# Designing a nanobody against a LytTR domain

A phenylalanine lies on a strand of the target site, near a leucine, tyrosines and acidic side chains. The target is a LytTR family DNA-binding domain-containing protein from Spirosomataceae, possibly just one domain of it. Every structure here is computed, and every verdict on binding comes from a prediction, not a measurement.

Target: MQLLEQFKVKEEAQRTPAQKQTPAHSISVKSGERILFIPLTDISYFEAEDKYVFLNTTDGKQYLTNYTITNLEEKLPDNFVRVSRSSIVNSHLIKELQKYFNGKYLVVMRDSKITKIETGSTYGDNLKRLMEI

Starting nanobody: QVQLQESGGGLVQPGGSLRLSCAASGSGKNVDRRGWYRQAPGKQRELVAAIRKEGKTKYADSVKGRFTISRDNAKNTVYLQMNSLKPEDTAVYYCTALAEYTQIRYWGQGTQVTVSS

Folding the sequences together gives this model.
Amino acid sequence: MQLLEQFKVKEEAQRTPAQKQTPAHSISVKSGERILFIPLTDISYFEAEDKYVFLNTTDGKQYLTNYTITNLEEKLPDNFVRVSRSSIVNSHLIKELQKYFNGKYLVVMRDSKITKIETGSTYGDNLKRLMEI
Amino acid sequence: QVQLQESGGGLVQPGGSLRLSCAASGSGKNVDRRGWYRQAPGKQRELVAAIRKEGKTKYADSVKGRFTISRDNAKNTVYLQMNSLKPEDTAVYYCTALAEYTQIRYWGQGTQVTVSS
């Protein structure tokens, strides 16, 4: 009798941790009949093109998202830094900053494509944060 | 998985013409959005032209009236006809495809276009 009650408590405790909890540190992307959860550590940068925002992975894949740049800037942790009107970079994956014209920089990413992203002239405060890391 | 192969790049004199081709192969190669981007040394990659399955097109202002994008559904191939070429058109030209069902975007390896002045 006491054994059955111990089994019930043990069973409920095991079920609670196994609930449908999505990882706190991922971005979801719809792909066909699936929802993919892309870990933030696999994301090199986001880039807007017209009304669309693309997620770019470290291995060079590019996914269309349902987010805006503004939504992503609010949603993402602080290591994701907006460097232009159209681009948010993962500062943990910056290989180098190259000096460019008139206070601009090229952000060189540590991804399979060695992506270079030009900074916007009005994003200087965000660039200072990258350099103080 | 979609694979894209560009061809038709080369050296051309100012005022000349080139036709770029981008063949798609692999599963899911019938994608809605196809396009061309270019990247000149020291510059960002920029849109040149895009075409949708229904035939709607978009062009960068710098190429309007000179460049024409088209598609051949039977060959799964997209073309960029480039007329009245200028030295400023010198760049590596990349084709792209967006697989609408998987929302994955693919890129070709690029083809060099050089317009010598």

Numbering is sequential along each chain, with no antibody scheme. Mutations are always in the binder. Each candidate is made from, and compared with, the best design so far: the incumbent.

## I104->L, R105->K

In CDR3, I104 rests on target Y63. R105 forms a salt bridge with target E49, lies against F54 and hydrogen-bonds to Q62. What do two conservative mutations do?

Prediction: Affinity falls, and the model finds no reliable pose. Side-chain shape may matter beyond charge and hydrophobicity, though either mutation could be responsible.

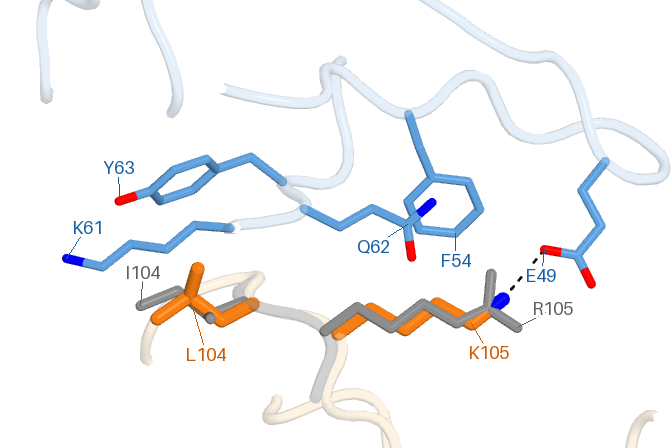
R105->K and I104->L near target E49, F54, Q62 and Y63, with old side chains gray, new ones orange and target residues blue. Each close-up shows one of several predicted models, with close polar atoms joined by dashes; the text goes by what most predictions agree on, which may be fewer bonds.

## R52->L, K58->Y, L98->W

In CDR2, R52 grazes target Y52 and K58 pairs with target D50. CDR3's L98 touches target L64. How do three more hydrophobic residues fare?

Prediction: The modelled affinity falls, leaving the placement uncertain. Tyrosine cannot keep the salt bridge, one possible cost among several.

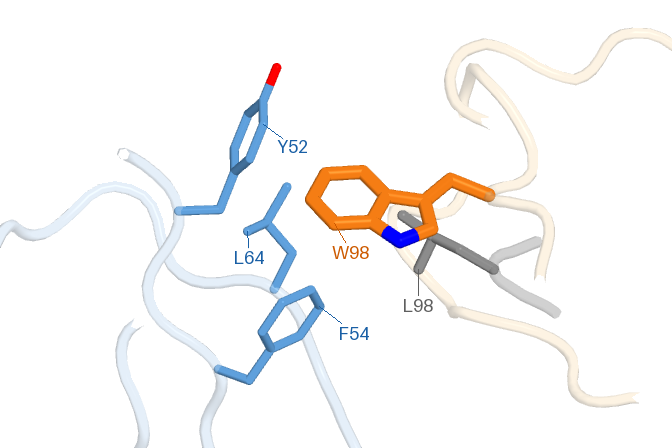
L98->W beside target Y52, F54 and L64.

## R33->S, L98->F, R105->Q

CDR1's R33 leans on target Y52, L98 on target L64, and R105 reaches target E49, F54 and Q62. What follows from replacing all three?

Prediction: Predicted affinity falls without a trustworthy complex. Removing two arginines may weaken attraction to the acidic site, but their share is unknown.

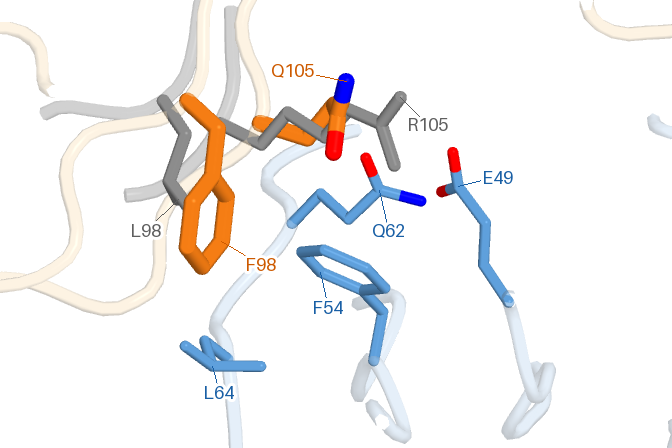
R105->Q and L98->F, laid onto the earlier pose, with target E49, F54, Q62 and L64.

## Y101->H

CDR3's Y101 lies against target G32, and their backbones hydrogen-bond. How does a smaller ring compare?

Prediction: Computed affinity falls, and docking becomes doubtful. Histidine could make the same backbone bond, so the contacts leave this unexplained.

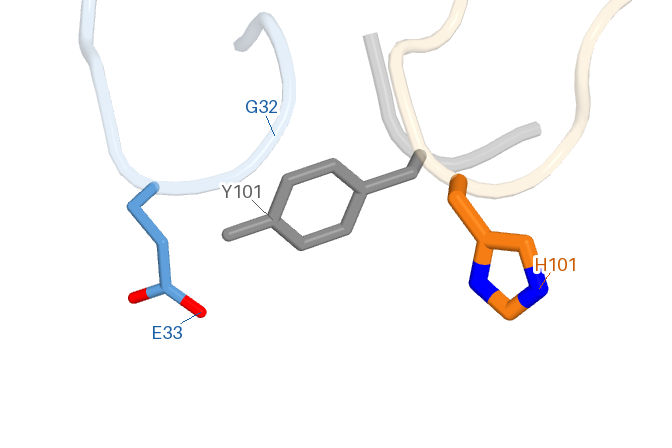
Y101->H beside target G32 and E33.

## L98->N, Y101->E

L98 contacts target L64, and Y101 covers target G32. What happens when both become more polar?

Prediction: No convincing pose emerges, and predicted affinity falls. Asparagine may suit the nonpolar patch poorly, or glutamate may repel target E33.

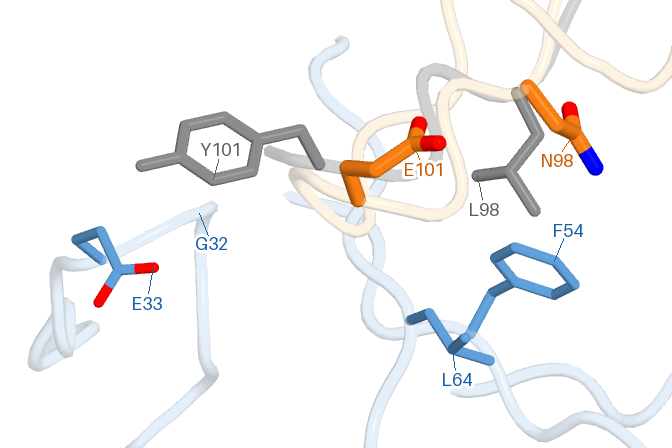
Y101->E and L98->N near target G32, E33, F54 and L64.

## T102->I, R105->D

CDR3's T102 bonds through its backbone to target S31, while R105 pairs with target E49. What is the effect of added grease and a reversed charge?

Prediction: Expected affinity falls, with no dependable structure. Aspartate near target E49 is a plausible but unisolated cause.

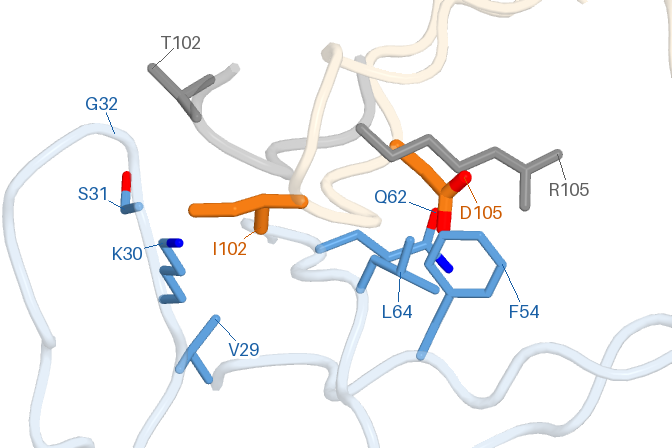
T102->I and R105->D, laid onto the earlier pose, with target S31, G32, F54 and Q62.

## R33->S, K58->R, Y101->T

R33 touches target Y52, K58 pairs with target D50, and Y101 meets target G32. How does this trio compare?

Prediction: The pose is unresolved and modelled affinity falls. Position 58 stays positive, so the two shortened side chains are likelier suspects.

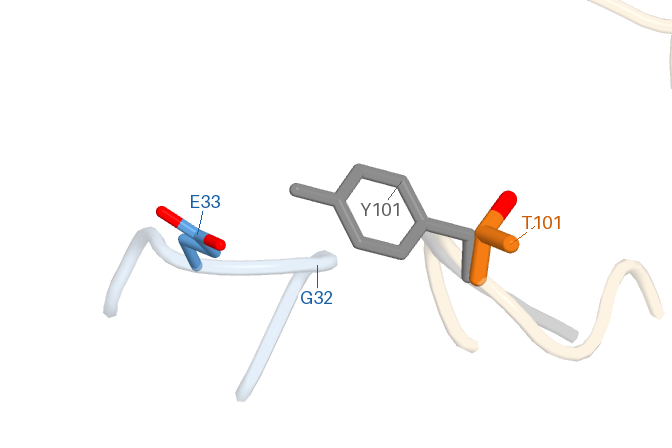
Y101->T beside target G32 and E33.

## L98->F, Y101->E, I104->T

These CDR3 residues touch target L64, G32 and Y63, respectively. What does changing them together bring?

Prediction: Predicted affinity falls, and the binder has no settled position. Disturbed packing along the loop is a reasonable guess.

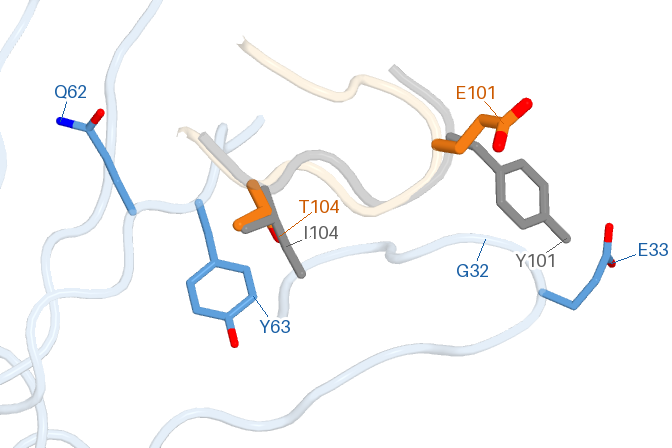
Y101->E and I104->T, laid onto the earlier pose, with target G32, E33, Q62 and Y63.

## R52->H, L98->F

R52 only brushes target Y52, and L98 sits on target L64. How do rings fare here?

Prediction: Computed affinity falls, with the arrangement left unclear. Phenylalanine may fit poorly, but histidine's effect cannot be separated.

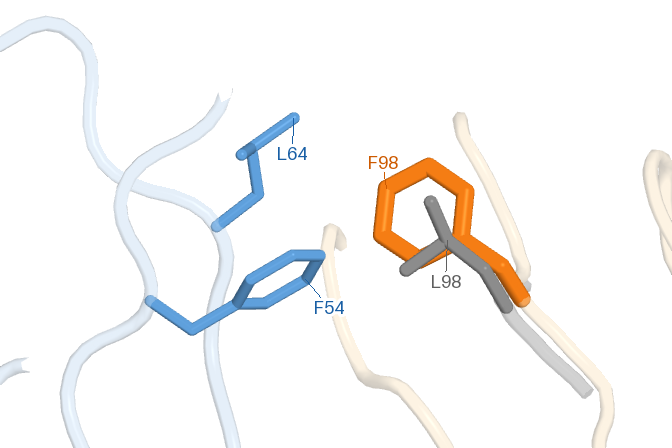
L98->F beside target F54 and L64.

## L98->W

L98 meets target L64. What does tryptophan do alone?

Prediction: This mutation suffices to make predicted affinity fall and the pose unreliable. Since larger and polar replacements have all appeared in losing candidates, the spot probably prefers leucine's size and nonpolar character.

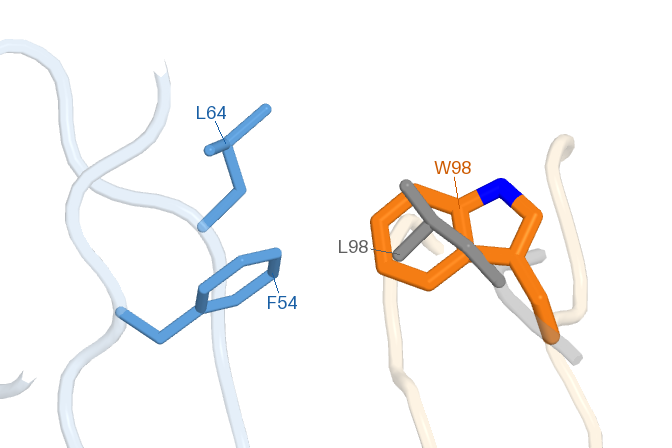
L98->W beside target F54 and L64.

## R52->Y, T102->Q, R105->M

R52 skims target Y52, T102 bonds to target S31, and R105 engages target E49, F54 and Q62. What comes of three uncharged replacements?

Prediction: Predicted affinity rises sharply, and this candidate becomes the incumbent. Binder Y52 hydrogen-bonds to target D50 and rests on K51. Q102 makes a backbone bond with target G32, and M105 lies on target F54. Elsewhere, binder R33 gains a salt bridge to target D50, and L98 reaches target Y52. Better seating of the CDRs may explain the gain, but no single mutation can claim it. The salt bridge from 105 is evidently dispensable here.

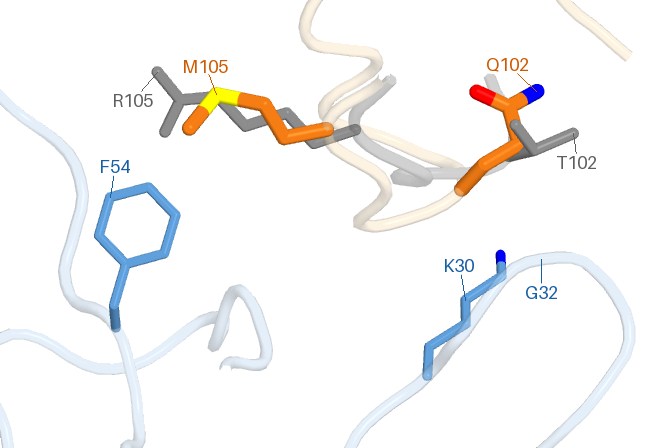
R105->M and T102->Q with target K30, G32 and F54, the old binder laid onto the new pose.

## L98->T, Y101->R, Q103->H

L98 now touches target Y52 and L64, and Y101 bonds through its backbone to target K30. CDR3's Q103 contacts target K30 and L64. How does the incumbent respond?

Prediction: Modelled affinity falls steeply, with no credible pose. Lost nonpolar packing at 98 could contribute, as could either other mutation.

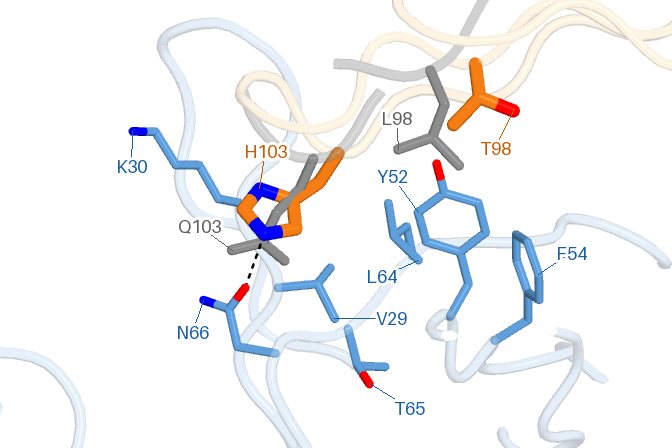
Q103->H and L98->T near target K30, Y52, F54 and L64.

## Q103->R

Q103 lies against target K30 and L64, hydrogen-bonding to the latter's backbone. What does a longer, positive side chain do?

Prediction: A large rise in predicted affinity makes this the incumbent. R103 rests on target V29 and L64, pairs backbones with L64 and hydrogen-bonds to N66. Its long stem and polar tip probably serve packing and bonding at once, outweighing the loss of binder R33's salt bridge to target D50.

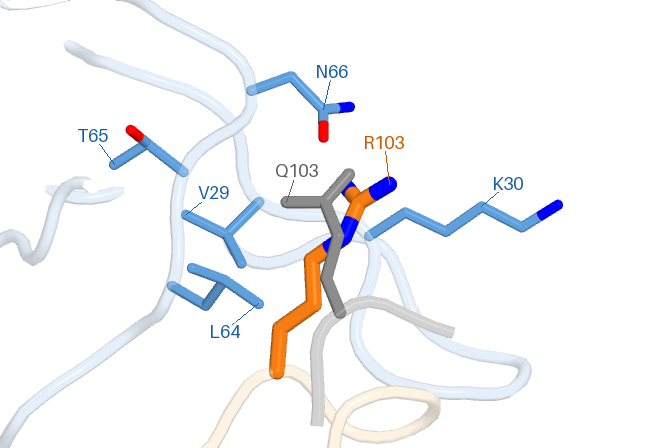
Q103->R among target V29, K30, L64 and N66.

## M105->S

M105 touches target F54 and Q62 and shares a backbone bond with Q62. How does a small polar residue compare?

Prediction: Expected affinity falls, so methionine stays. S105 keeps the backbone bond and adds a hydrogen bond to target Q62, but no longer reaches F54. Binder L47 also loses touch with target E49. Serine is probably too short to cover the phenylalanine.

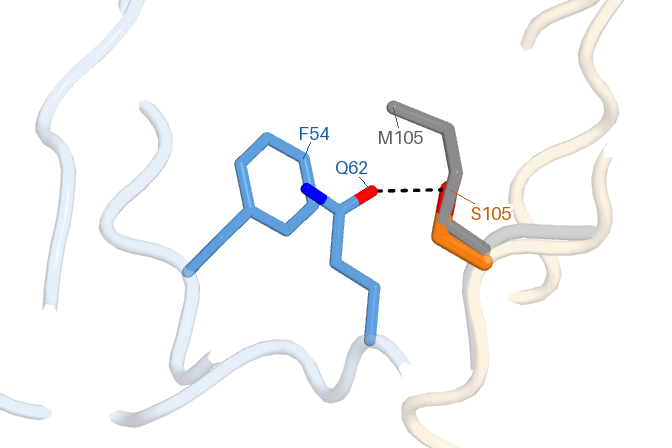
M105->S beside target F54 and Q62.

## E100->I, Y101->G, R103->W

CDR3's E100 hydrogen-bonds to target Y52, Y101 meets target G32 and E33, and R103 engages target V29, L64 and N66. What do nonpolar replacements bring?

Prediction: Computed affinity falls far, and the complex cannot be placed with confidence. Giving up R103 is a likely cost, and glycine may loosen the loop.

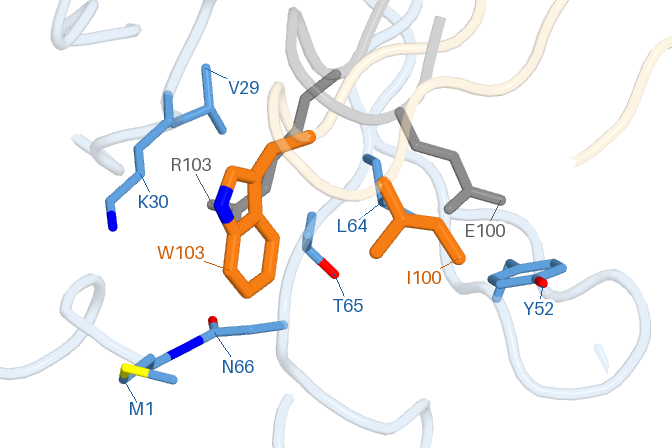
R103->W and E100->I near target V29, Y52, L64 and N66.

## R33->P, Y52->Q

Binder R33 now pairs with target E49, and binder Y52 hydrogen-bonds to target D50. Both touch target Y52. What happens with proline and glutamine?

Prediction: The fall in predicted affinity is large, and the pose is uncertain. Both mutations alter partners of the acidic patch, and proline may also distort CDR1.

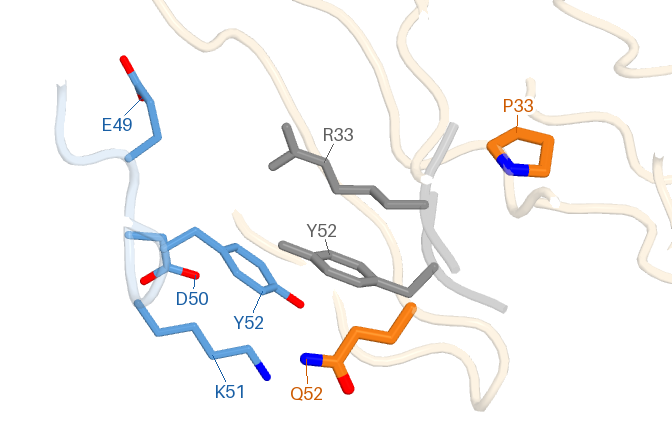
Y52->Q and R33->P near target E49, D50, K51 and Y52.

## D32->L, M105->N

CDR1's D32 has no lasting target contact. M105 touches target F54 and Q62. How does adding grease in one place and polarity in another turn out?

Prediction: Modelled affinity rises, giving a new incumbent. L32 just grazes target Y52 and L64. N105 keeps methionine's contacts and adds a hydrogen bond to target Q62. Binder R33 regains its bridge to target D50, and binder Y52 settles against D50 and K51. Meanwhile binder E100 leaves target Y52, and K58 loses packing with target D50. Asparagine may help by bonding while still reaching target F54, but removing D32's charge could also matter.

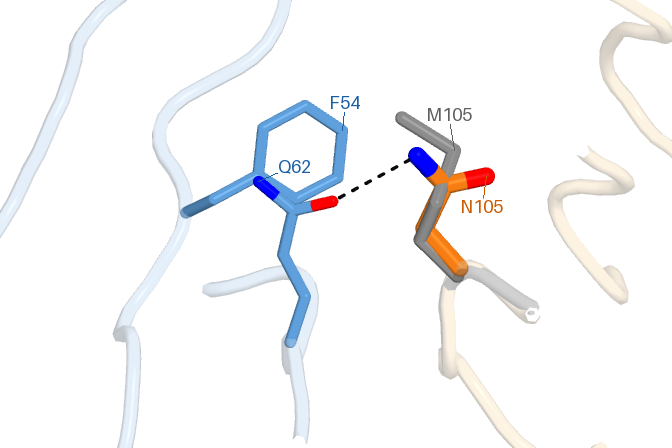
M105->N beside target F54 and Q62.

## Y101->H

Y101 covers target G32 and bonds to the backbones of G32 and E33. What does histidine do in this setting?

Prediction: Predicted affinity holds about level, and the incumbent stays. H101 preserves the target G32 contacts but not the E33 bond, and binder Q44 loses a hydrogen bond to target E47. This mutation hurt the starting design, so the improved interface may be more forgiving.

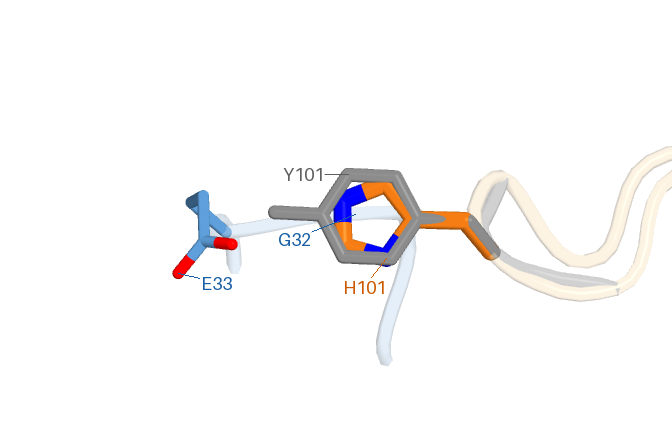
Y101->H beside target G32 and E33.

## What this target wants

The best design carries D32->L, R52->Y, T102->Q, Q103->R and R105->N. Its predicted affinity is far above the start's, and its modelled interface is confident.

Final nanobody: QVQLQESGGGLVQPGGSLRLSCAASGSGKNVLRRGWYRQAPGKQRELVAAIYKEGKTKYADSVKGRFTISRDNAKNTVYLQMNSLKPEDTAVYYCTALAEYQRINYWGQGTQVTVSS

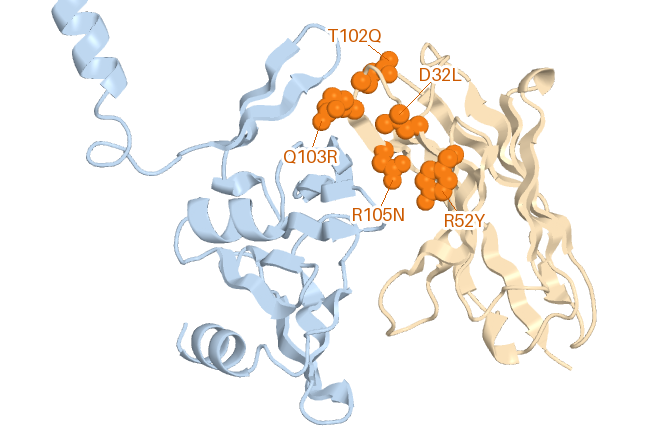
The final complex, with the target pale blue, the binder pale orange and side chains that differ from the start as orange spheres.

The predictions favor a CDR3 that makes backbone bonds to target G32, L64 and Q62. Arginine at binder 103, reaching target L64 and N66, has the clearest individual support. They also favor leucine at 98 against target Y52, F54 and L64, and a side chain at 105 that reaches F54, such as asparagine or methionine. Position 101 accepts tyrosine or histidine in the final setting.

At target E49 and D50, the favored designs place positive R33 and K58 and hydrogen-bonding binder Y52, though none is tested alone. Framework residues Y37, Q44, L47 and W107 add contacts but are never varied.

The predictions discourage tryptophan at 98 and serine at 105. Less certainly, since these come only in combinations, they discourage other replacements at 98, acids at 101 or 105, and removing R33.